# Side-chain replacements in a minibinder for a DUF4440 protein

The target is a DUF4440 domain-containing protein from Nitrosomonadales.

Target sequence: MRLISVIWAYFYQVWANSELIQLNNPLGGILLGYEPIANLYKGIFAGSASVWVALSDIVEFQTDNMVVFAGRETGEFTKGETTVSLAIRTSRIVQWFGADIGWKQTHHHGSIDDPKLLAEYQQAVRGN

Starting minibinder: MIKLKLIVDGKEYEFEIKDEKDLEALLKFIKANRGGKFRIEISEEDKEKLIKMADKVSKESKNNAQVIKLKFLIYYYKSPV

Structure prediction before any mutation:
Amino acid sequence: MRLISVIWAYFYQVWANSELIQLNNPLGGILLGYEPIANLYKGIFAGSASVWVALSDIVEFQTDNMVVFAGRETGEFTKGETTVSLAIRTSRIVQWFGADIGWKQTHHHGSIDDPKLLAEYQQAVRGN
Amino acid sequence: MIKLKLIVDGKEYEFEIKDEKDLEALLKFIKANRGGKFRIEISEEDKEKLIKMADKVSKESKNNAQVIKLKFLIYYYKSPV
Repeated sequence: MRLISVIWAYFYQVWANSELIQLNNPLGGILLGYEPIANLYKGIFAGSASVWVALSDIVEFQTDNMVVFAGRETGEFTKGETTVSLAIRTSRIVQWFGADIGWKQTHHHGSIDDPKLLAEYQQAVRGN
Repeated sequence: MIKLKLIVDGKEYEFEIKDEKDLEALLKFIKANRGGKFRIEISEEDKEKLIKMADKVSKESKNNAQVIKLKFLIYYYKSPV
């Protein structure tokens, strides 16, 4: 099994198969809908960049069919020989889609509020 | 059998997951320590086994929303664009 195929299957495990899903990342802009978000993940996993994060300070806002996980994602972004620290404030909204589908993510917002880290991350992603 | 380490605020906790009861114990531990800083160490092979078990559990009950939190720890997502 190729690595890209495994990672693509993992995207299906997290995100809802829905047109009403949205991703707002630290690069700016808003991605709305399944195809734009899926294409972003395809590009990430086809490229040479790697990331790991730890979750911390998570607060859970829960109703019967929806949970918001809000807190921090910290870790590292690596592309080539460049490694950049990640310090992201995050919110992830997950919703219950019934017994056949289960819980799936419909929204992910991440922001970097340290201007130096934001600039470093944006430069590393762009590959300059 | 699935073997993993959960690192919470620098402390290592080992888990052996044989069945859904063991998975539920892991999820309860994660929820009880939700304010802490989490990392996970798990082999690539055991990741797939864990995800399959977690998917089965999450489809059986709405109370298993914590399963997707486990996916966040395992599946990294960051946008480079």

All structures and effects on binding described here are inferred by computation, not observed in experiments.

## 1. R34I, Y75D and Y77L

With R34I, Y75D and Y77L together, the modelled interface deteriorates. In the binder's third helix, Tyr75 packs against target Tyr10 and Gln13, whereas Asp75 forms a hydrogen bond to Tyr41 and a salt bridge with Arg92. Binder loop residue Ile34 settles against target Ile58 and Glu60, and Leu77 remains peripheral. The new polar contacts may not repay the lost aromatic packing, but no single replacement can be blamed.

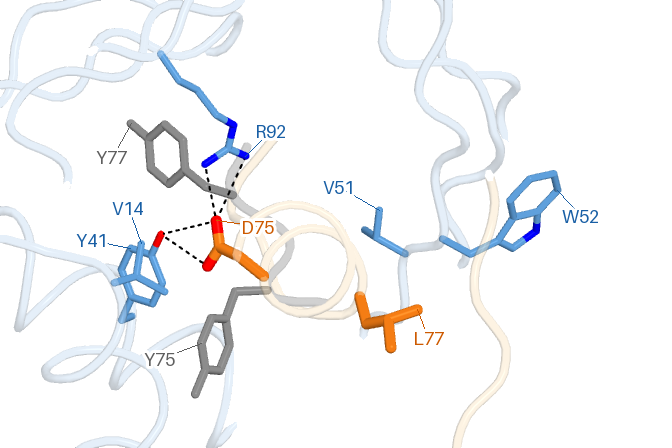
Y77L and Y75D near target Tyr41, Val51 and Arg92, with old side chains gray, new ones orange and target residues blue. The close-ups each come from a single predicted structure, whose polar contacts are dashed; the text goes by what most predictions agree on, which may be fewer bonds.

## 2. A65P

A65P ranks level with the parent sequence, which is kept. Near the start of the binder's third helix, Ala65 rests on target Trp103, and proline adds Val67. The first turn of a helix often accommodates proline, which may explain the tolerance.

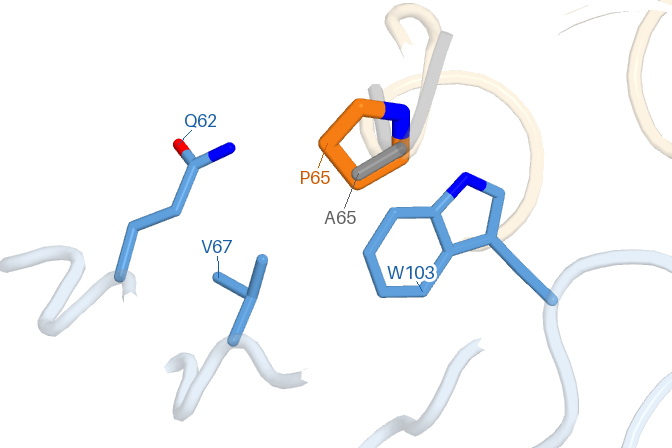
A65P beside target Val67 and Trp103.

## 3. K71L and Y77F

The pair K71L and Y77F leaves the modelled interface about as it was and is not adopted. Binder Lys71, in the third helix, packs on target Gln13 and Val14 and hydrogen-bonds to the Gln13 backbone, but lies near the like charge of Lys104. Leucine keeps only the Val14 contact, so relief from repulsion may offset the losses. Binder Phe77 only grazes the target, as the tyrosine did.

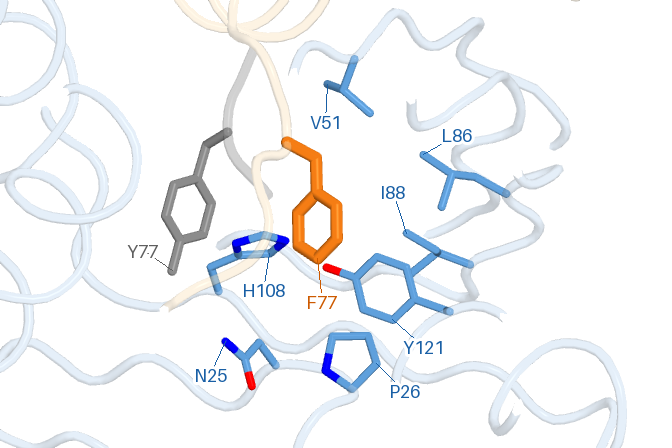
Y77F with target Val51, His108 and Tyr121.

## 4. R34Y, K62E and Y75L

Combining R34Y, K62E and Y75L gives a design that ranks lower. Its position on the target cannot be predicted reliably, so the new contacts are unknown. In the parent sequence, loop residue Lys62 lies against target Asp64, Asn65 and Trp96. Glutamate there could repel Asp64, and leucine removes the binder's Tyr75 ring, but both explanations are conjecture.

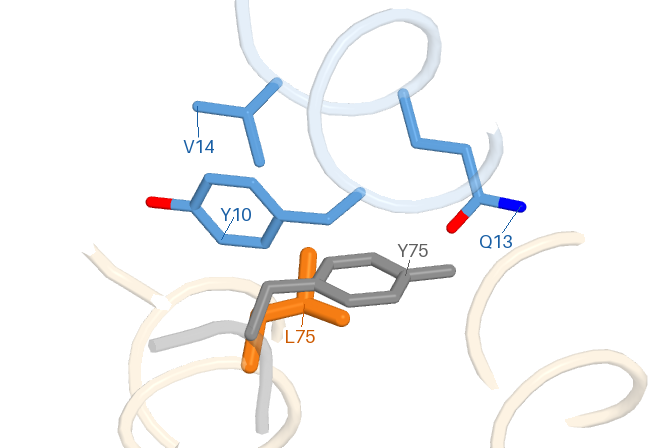
Y75L with target Tyr10, Gln13 and Val14.

## 5. Y77F and S79T

Y77F with S79T makes no appreciable difference to the ranking, and the starting sequence stays. Both positions lie in the binder's C-terminal tail and only brush the target before and after, with the new residues near Val51. Conservative changes at such loose contacts probably have little to gain or lose.

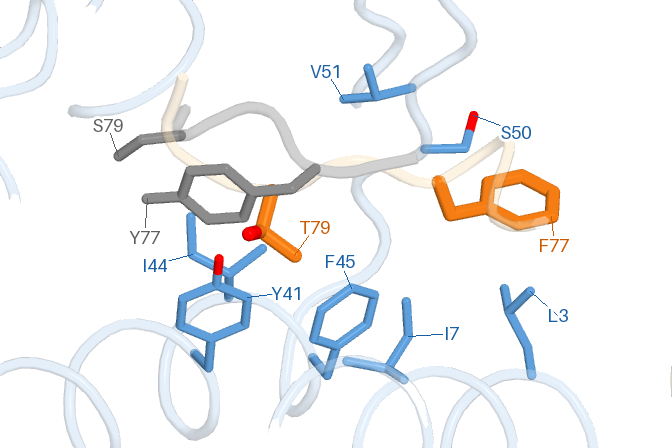
S79T and Y77F near target Ile7, Ile44 and Val51.

## 6. F38L and S58N

The modelled interface improves with F38L and S58N, and this design becomes the parent sequence. In the binder's third strand, Leu38 keeps the backbone hydrogen bond that phenylalanine made with target Leu55. In its second helix, Ser58 scarcely reached the target, whereas Asn58 packs on Gly102 and Trp103 and hydrogen-bonds to the Trp103 backbone. An amide suits an exposed backbone group, although this paired change cannot assign the credit.

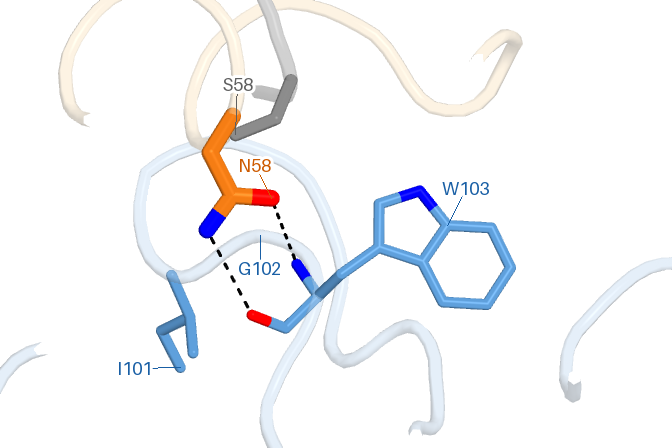
S58N beside target Ile101, Gly102 and Trp103.

## 7. I68M

I68M ranks higher and is carried forward. In the binder's third helix, Ile68 packs on target Phe69 and Val94. Methionine keeps Val94 and reaches Val14, Trp103 and Lys104, while binder Phe72 takes up the Phe69 contact. A longer, flexible, unbranched side chain plausibly fits this largely nonpolar patch between the target's helix and sheet more fully.

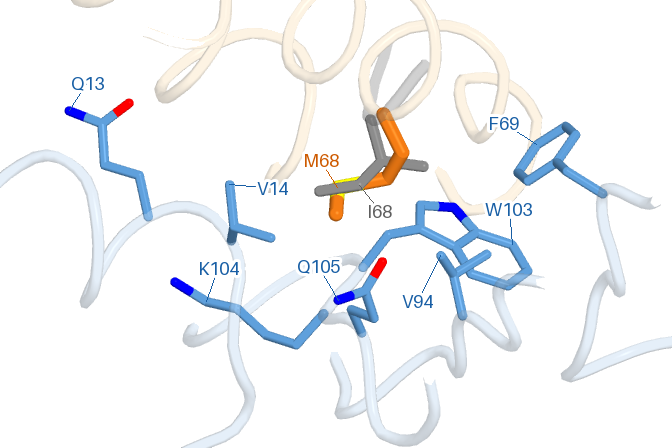
Target Val14, Phe69, Val94, Trp103 and Lys104 around I68M.

## 8. R34Y

When R34Y is made alone, the modelled interface deteriorates, so arginine stays. Binder Arg34 lies against target Glu60, and tyrosine hydrogen-bonds to that residue while also packing on Ile58. However, the pose shifts: binder Lys59 leaves target Asp100, and binder Lys69 leaves target Leu55. Accommodating the large ring may cost more elsewhere than it gains locally.

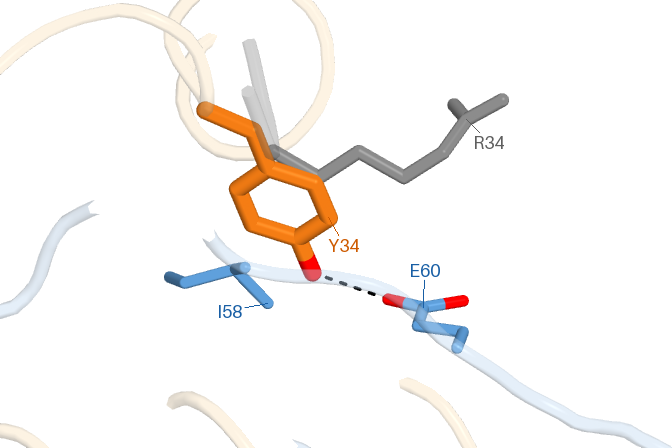
R34Y beside target Ile58 and Glu60.

## 9. N58L

N58L ranks far lower than the parent sequence and is discarded. Binder Leu58 still touches target Trp103 but loses the packing on Gly102 and the hydrogen bond to the Trp103 backbone. Leucine is close to asparagine in size yet has no polar group, so it probably covers a backbone site that it cannot satisfy. Farther away, binder Lys31 loses its salt bridge with target Glu60.

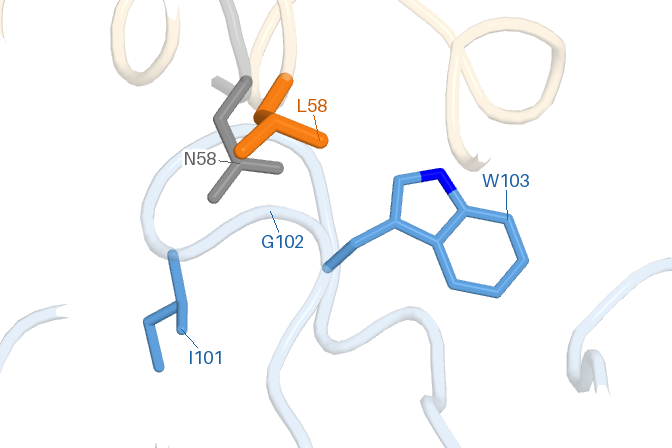
N58L against target Gly102 and Trp103.

## 10. Y77K

The ranking holds steady with Y77K, which is not retained. Binder Tyr77 skims target Ile44 and Phe45, while lysine rests against Ser50. That a charged chain can stand in for a ring suggests this tail position contributes little.

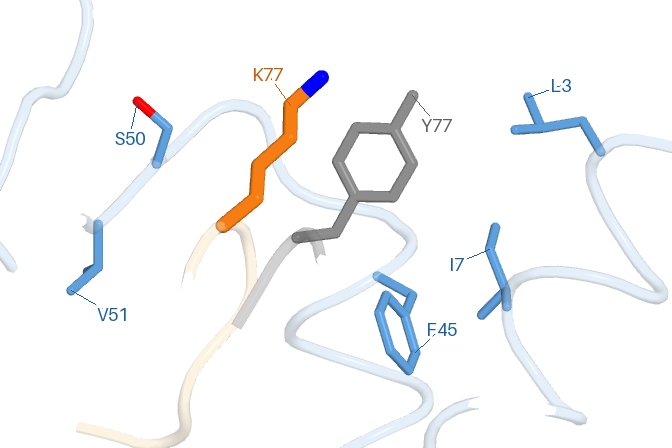
Y77K near target Phe45, Ser50 and Val51.

## 11. S79F

S79F also leaves the modelled interface essentially unchanged, and serine stays. Binder Ser79 makes only glancing contact with target Ile44 and Ala49, and phenylalanine does no more with Val51. Extra hydrophobic area is unlikely to help unless it becomes buried.

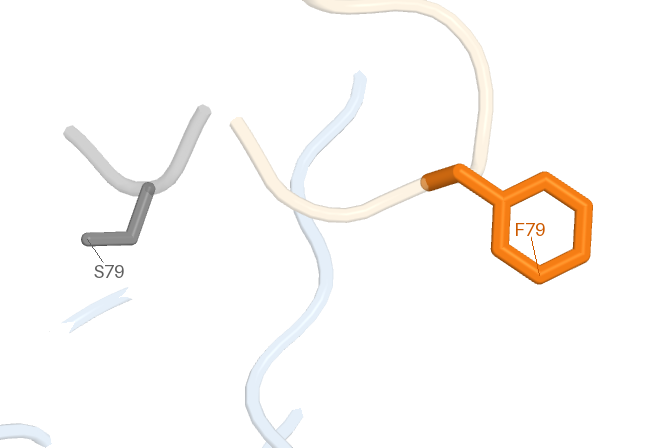
S79F, with no target residue close enough to be drawn.

## 12. K78Q

A design carrying K78Q ranks alongside the parent sequence and does not displace it. In the binder's tail, Lys78 hovers near target Phe45, Ser50 and Val51, and glutamine finds no lasting partner. Neither polar side chain appears to engage this mostly nonpolar area.

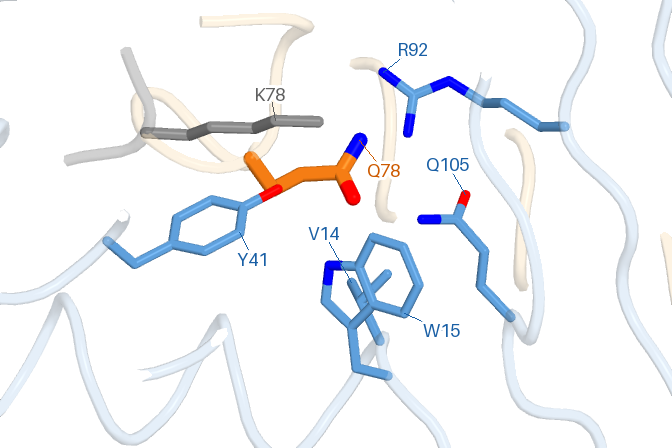
K78Q with target Trp15, Tyr41 and Arg92.

## 13. R34S, D55E and Y77K

Together, R34S, D55E and Y77K have little effect on the ranking and are set aside. Binder Ser34 hydrogen-bonds to target Glu60, where arginine packed. In the binder's second helix, Glu55 packs on target Gln13, which the shorter aspartate hardly reached. Binder Lys77 makes a backbone hydrogen bond with target Val51. The contacts do not explain why these additions bring no predicted gain.

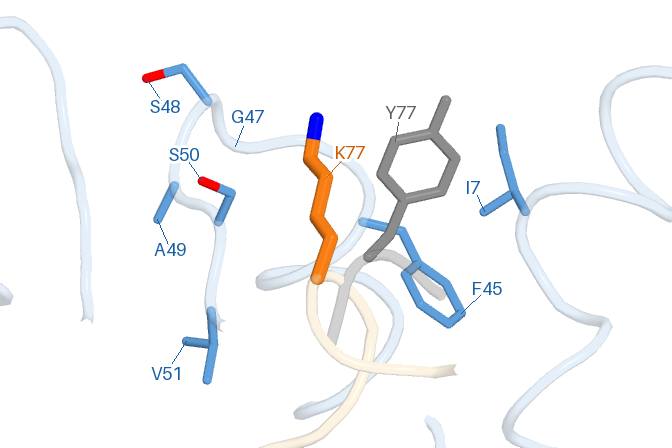
Y77K beside target Phe45, Ser50 and Val51.

## 14. N58S

Restoring serine with N58S gives a similar rank, and the parent sequence keeps asparagine. Binder Ser58 gives up the packing on target Gly102 and Trp103, but this time it hydrogen-bonds to the Trp103 backbone, and its own backbone bonds to Trp96. Set against leucine, this suggests that a compact hydrogen-bonding side chain matters more than the amide itself.

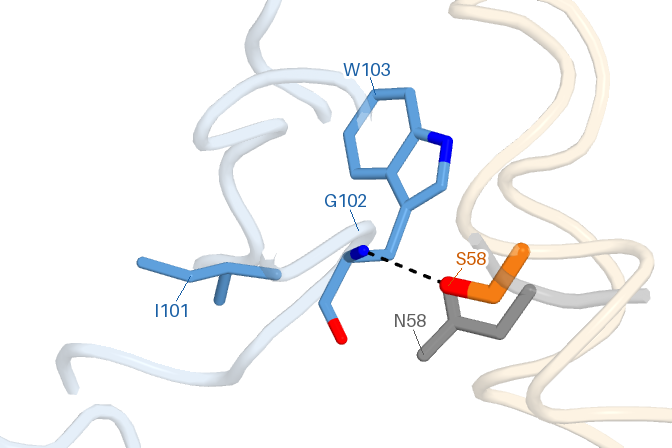
N58S beside target Gly102 and Trp103.

## 15. L38F

The reversal L38F leaves the modelled interface comparable, so leucine remains. Either binder residue makes the same backbone hydrogen bond with target Leu55, an interaction that needs no particular side chain. Since neither reversal alone lowers the rank, the gain in design 6 cannot be pinned on either replacement.

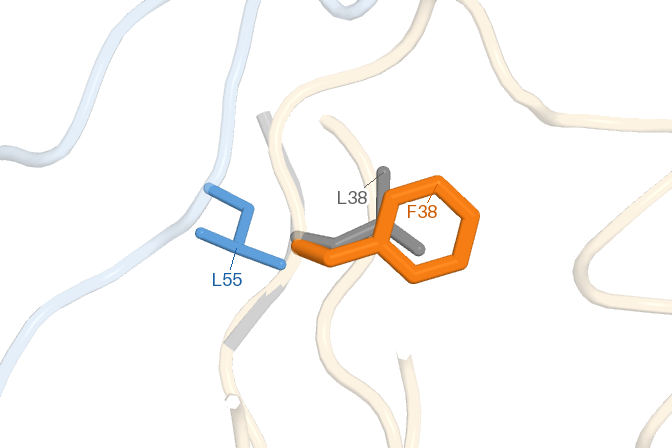
L38F opposite target Leu55.

## 16. R34H, K59R and V81A

With R34H, K59R and V81A, the design ranks much as before and is not taken forward. Binder His34 has only slight contact with target Glu60, where arginine packed. In the binder's second helix, Arg59 keeps lysine's contact with target Asp100 and adds Ile101, preserving a positive charge near an acidic residue. Shortening the binder's terminal Val81 removes only a marginal contact with target Ile44.

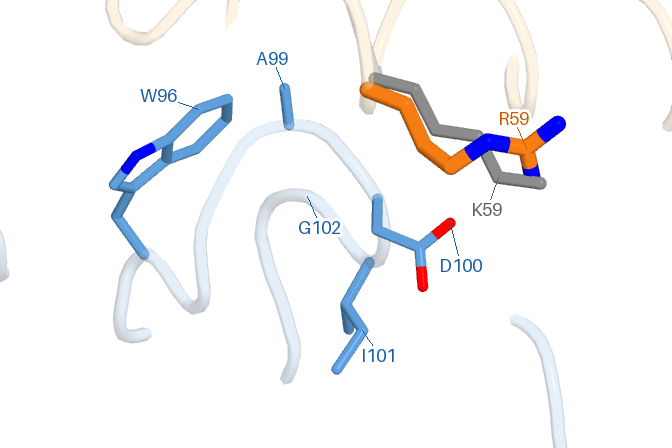
K59R beside target Asp100 and Ile101.

## 17. K62P, K69V and K78I

K62P, K69V and K78I together improve the modelled interface, and all are carried forward. Binder Ile78 packs on target Ile7, Tyr10, Tyr41 and Phe45, a hydrophobic cluster that lysine hardly engaged. Binder Pro62 keeps the Trp96 packing and the backbone hydrogen bond to Trp103, but gives up lysine's salt bridge with target Asp64 and hydrogen bond to Asn65. In the binder's third helix, Val69 keeps target Phe69 while losing Leu55 and the salt bridge with Glu60.

Burial of Ile78 is a plausible source of the gain, and proline may stiffen its loop, but the replacements are not tested separately.

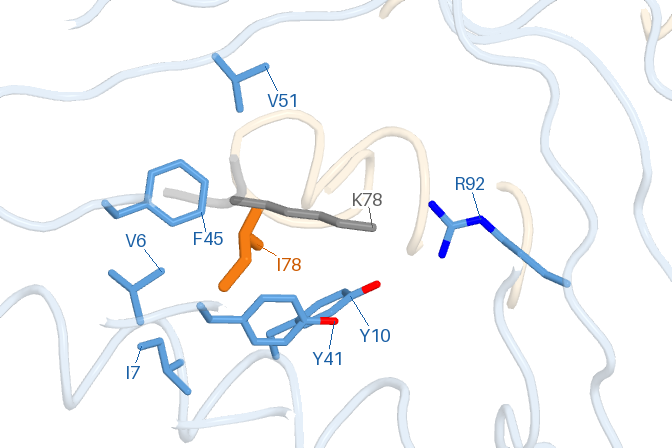
K78I among target Ile7, Tyr10, Tyr41 and Phe45.

## The resulting binder

Design 17 is the best overall, carrying F38L, S58N, K62P, I68M, K69V and K78I. It ranks far higher than the starting sequence, and its interface is predicted with confidence.

Final sequence: MIKLKLIVDGKEYEFEIKDEKDLEALLKFIKANRGGKLRIEISEEDKEKLIKMADKVNKESPNNAQVMVLKFLIYYYISPV

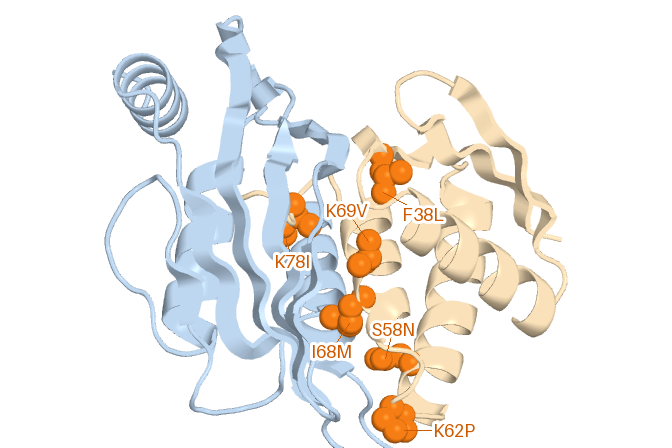
The final complex, with the target pale blue, the binder pale orange and side chains that differ from the start as orange spheres.

## What the predictions favor for this target

The predictions favor nonpolar packing along the binder's third helix. The clearest case is a flexible methionine at position 68, reaching target Val14, Val94 and Trp103. Binder Val69 and Phe72 cover target Phe69, and Leu73 meets Leu55. Binder Tyr75 lies against target Tyr10 and Gln13, and both designs that remove it rank lower, though each has other changes. In the tail, the best design places hydrophobic Ile78 against target Tyr10, Tyr41 and Phe45, whereas positions 77 and 79 tolerate varied side chains.

Polar contacts are favored along the target's backbone. Binder position 58 suits asparagine or serine, which can hydrogen-bond to the backbone of target Trp103. Binder positions 38 and 62 use their own backbones to bond to target Leu55 and Trp103, respectively, with leucine or phenylalanine accepted at 38 and lysine or proline at 62.

The replacements to avoid are leucine at binder position 58 and tyrosine at 34, with a more tentative caution against glutamate at 62. Extra salt bridges or hydrogen bonds do not by themselves raise predicted affinity, especially when they come with lost packing or a shifted pose.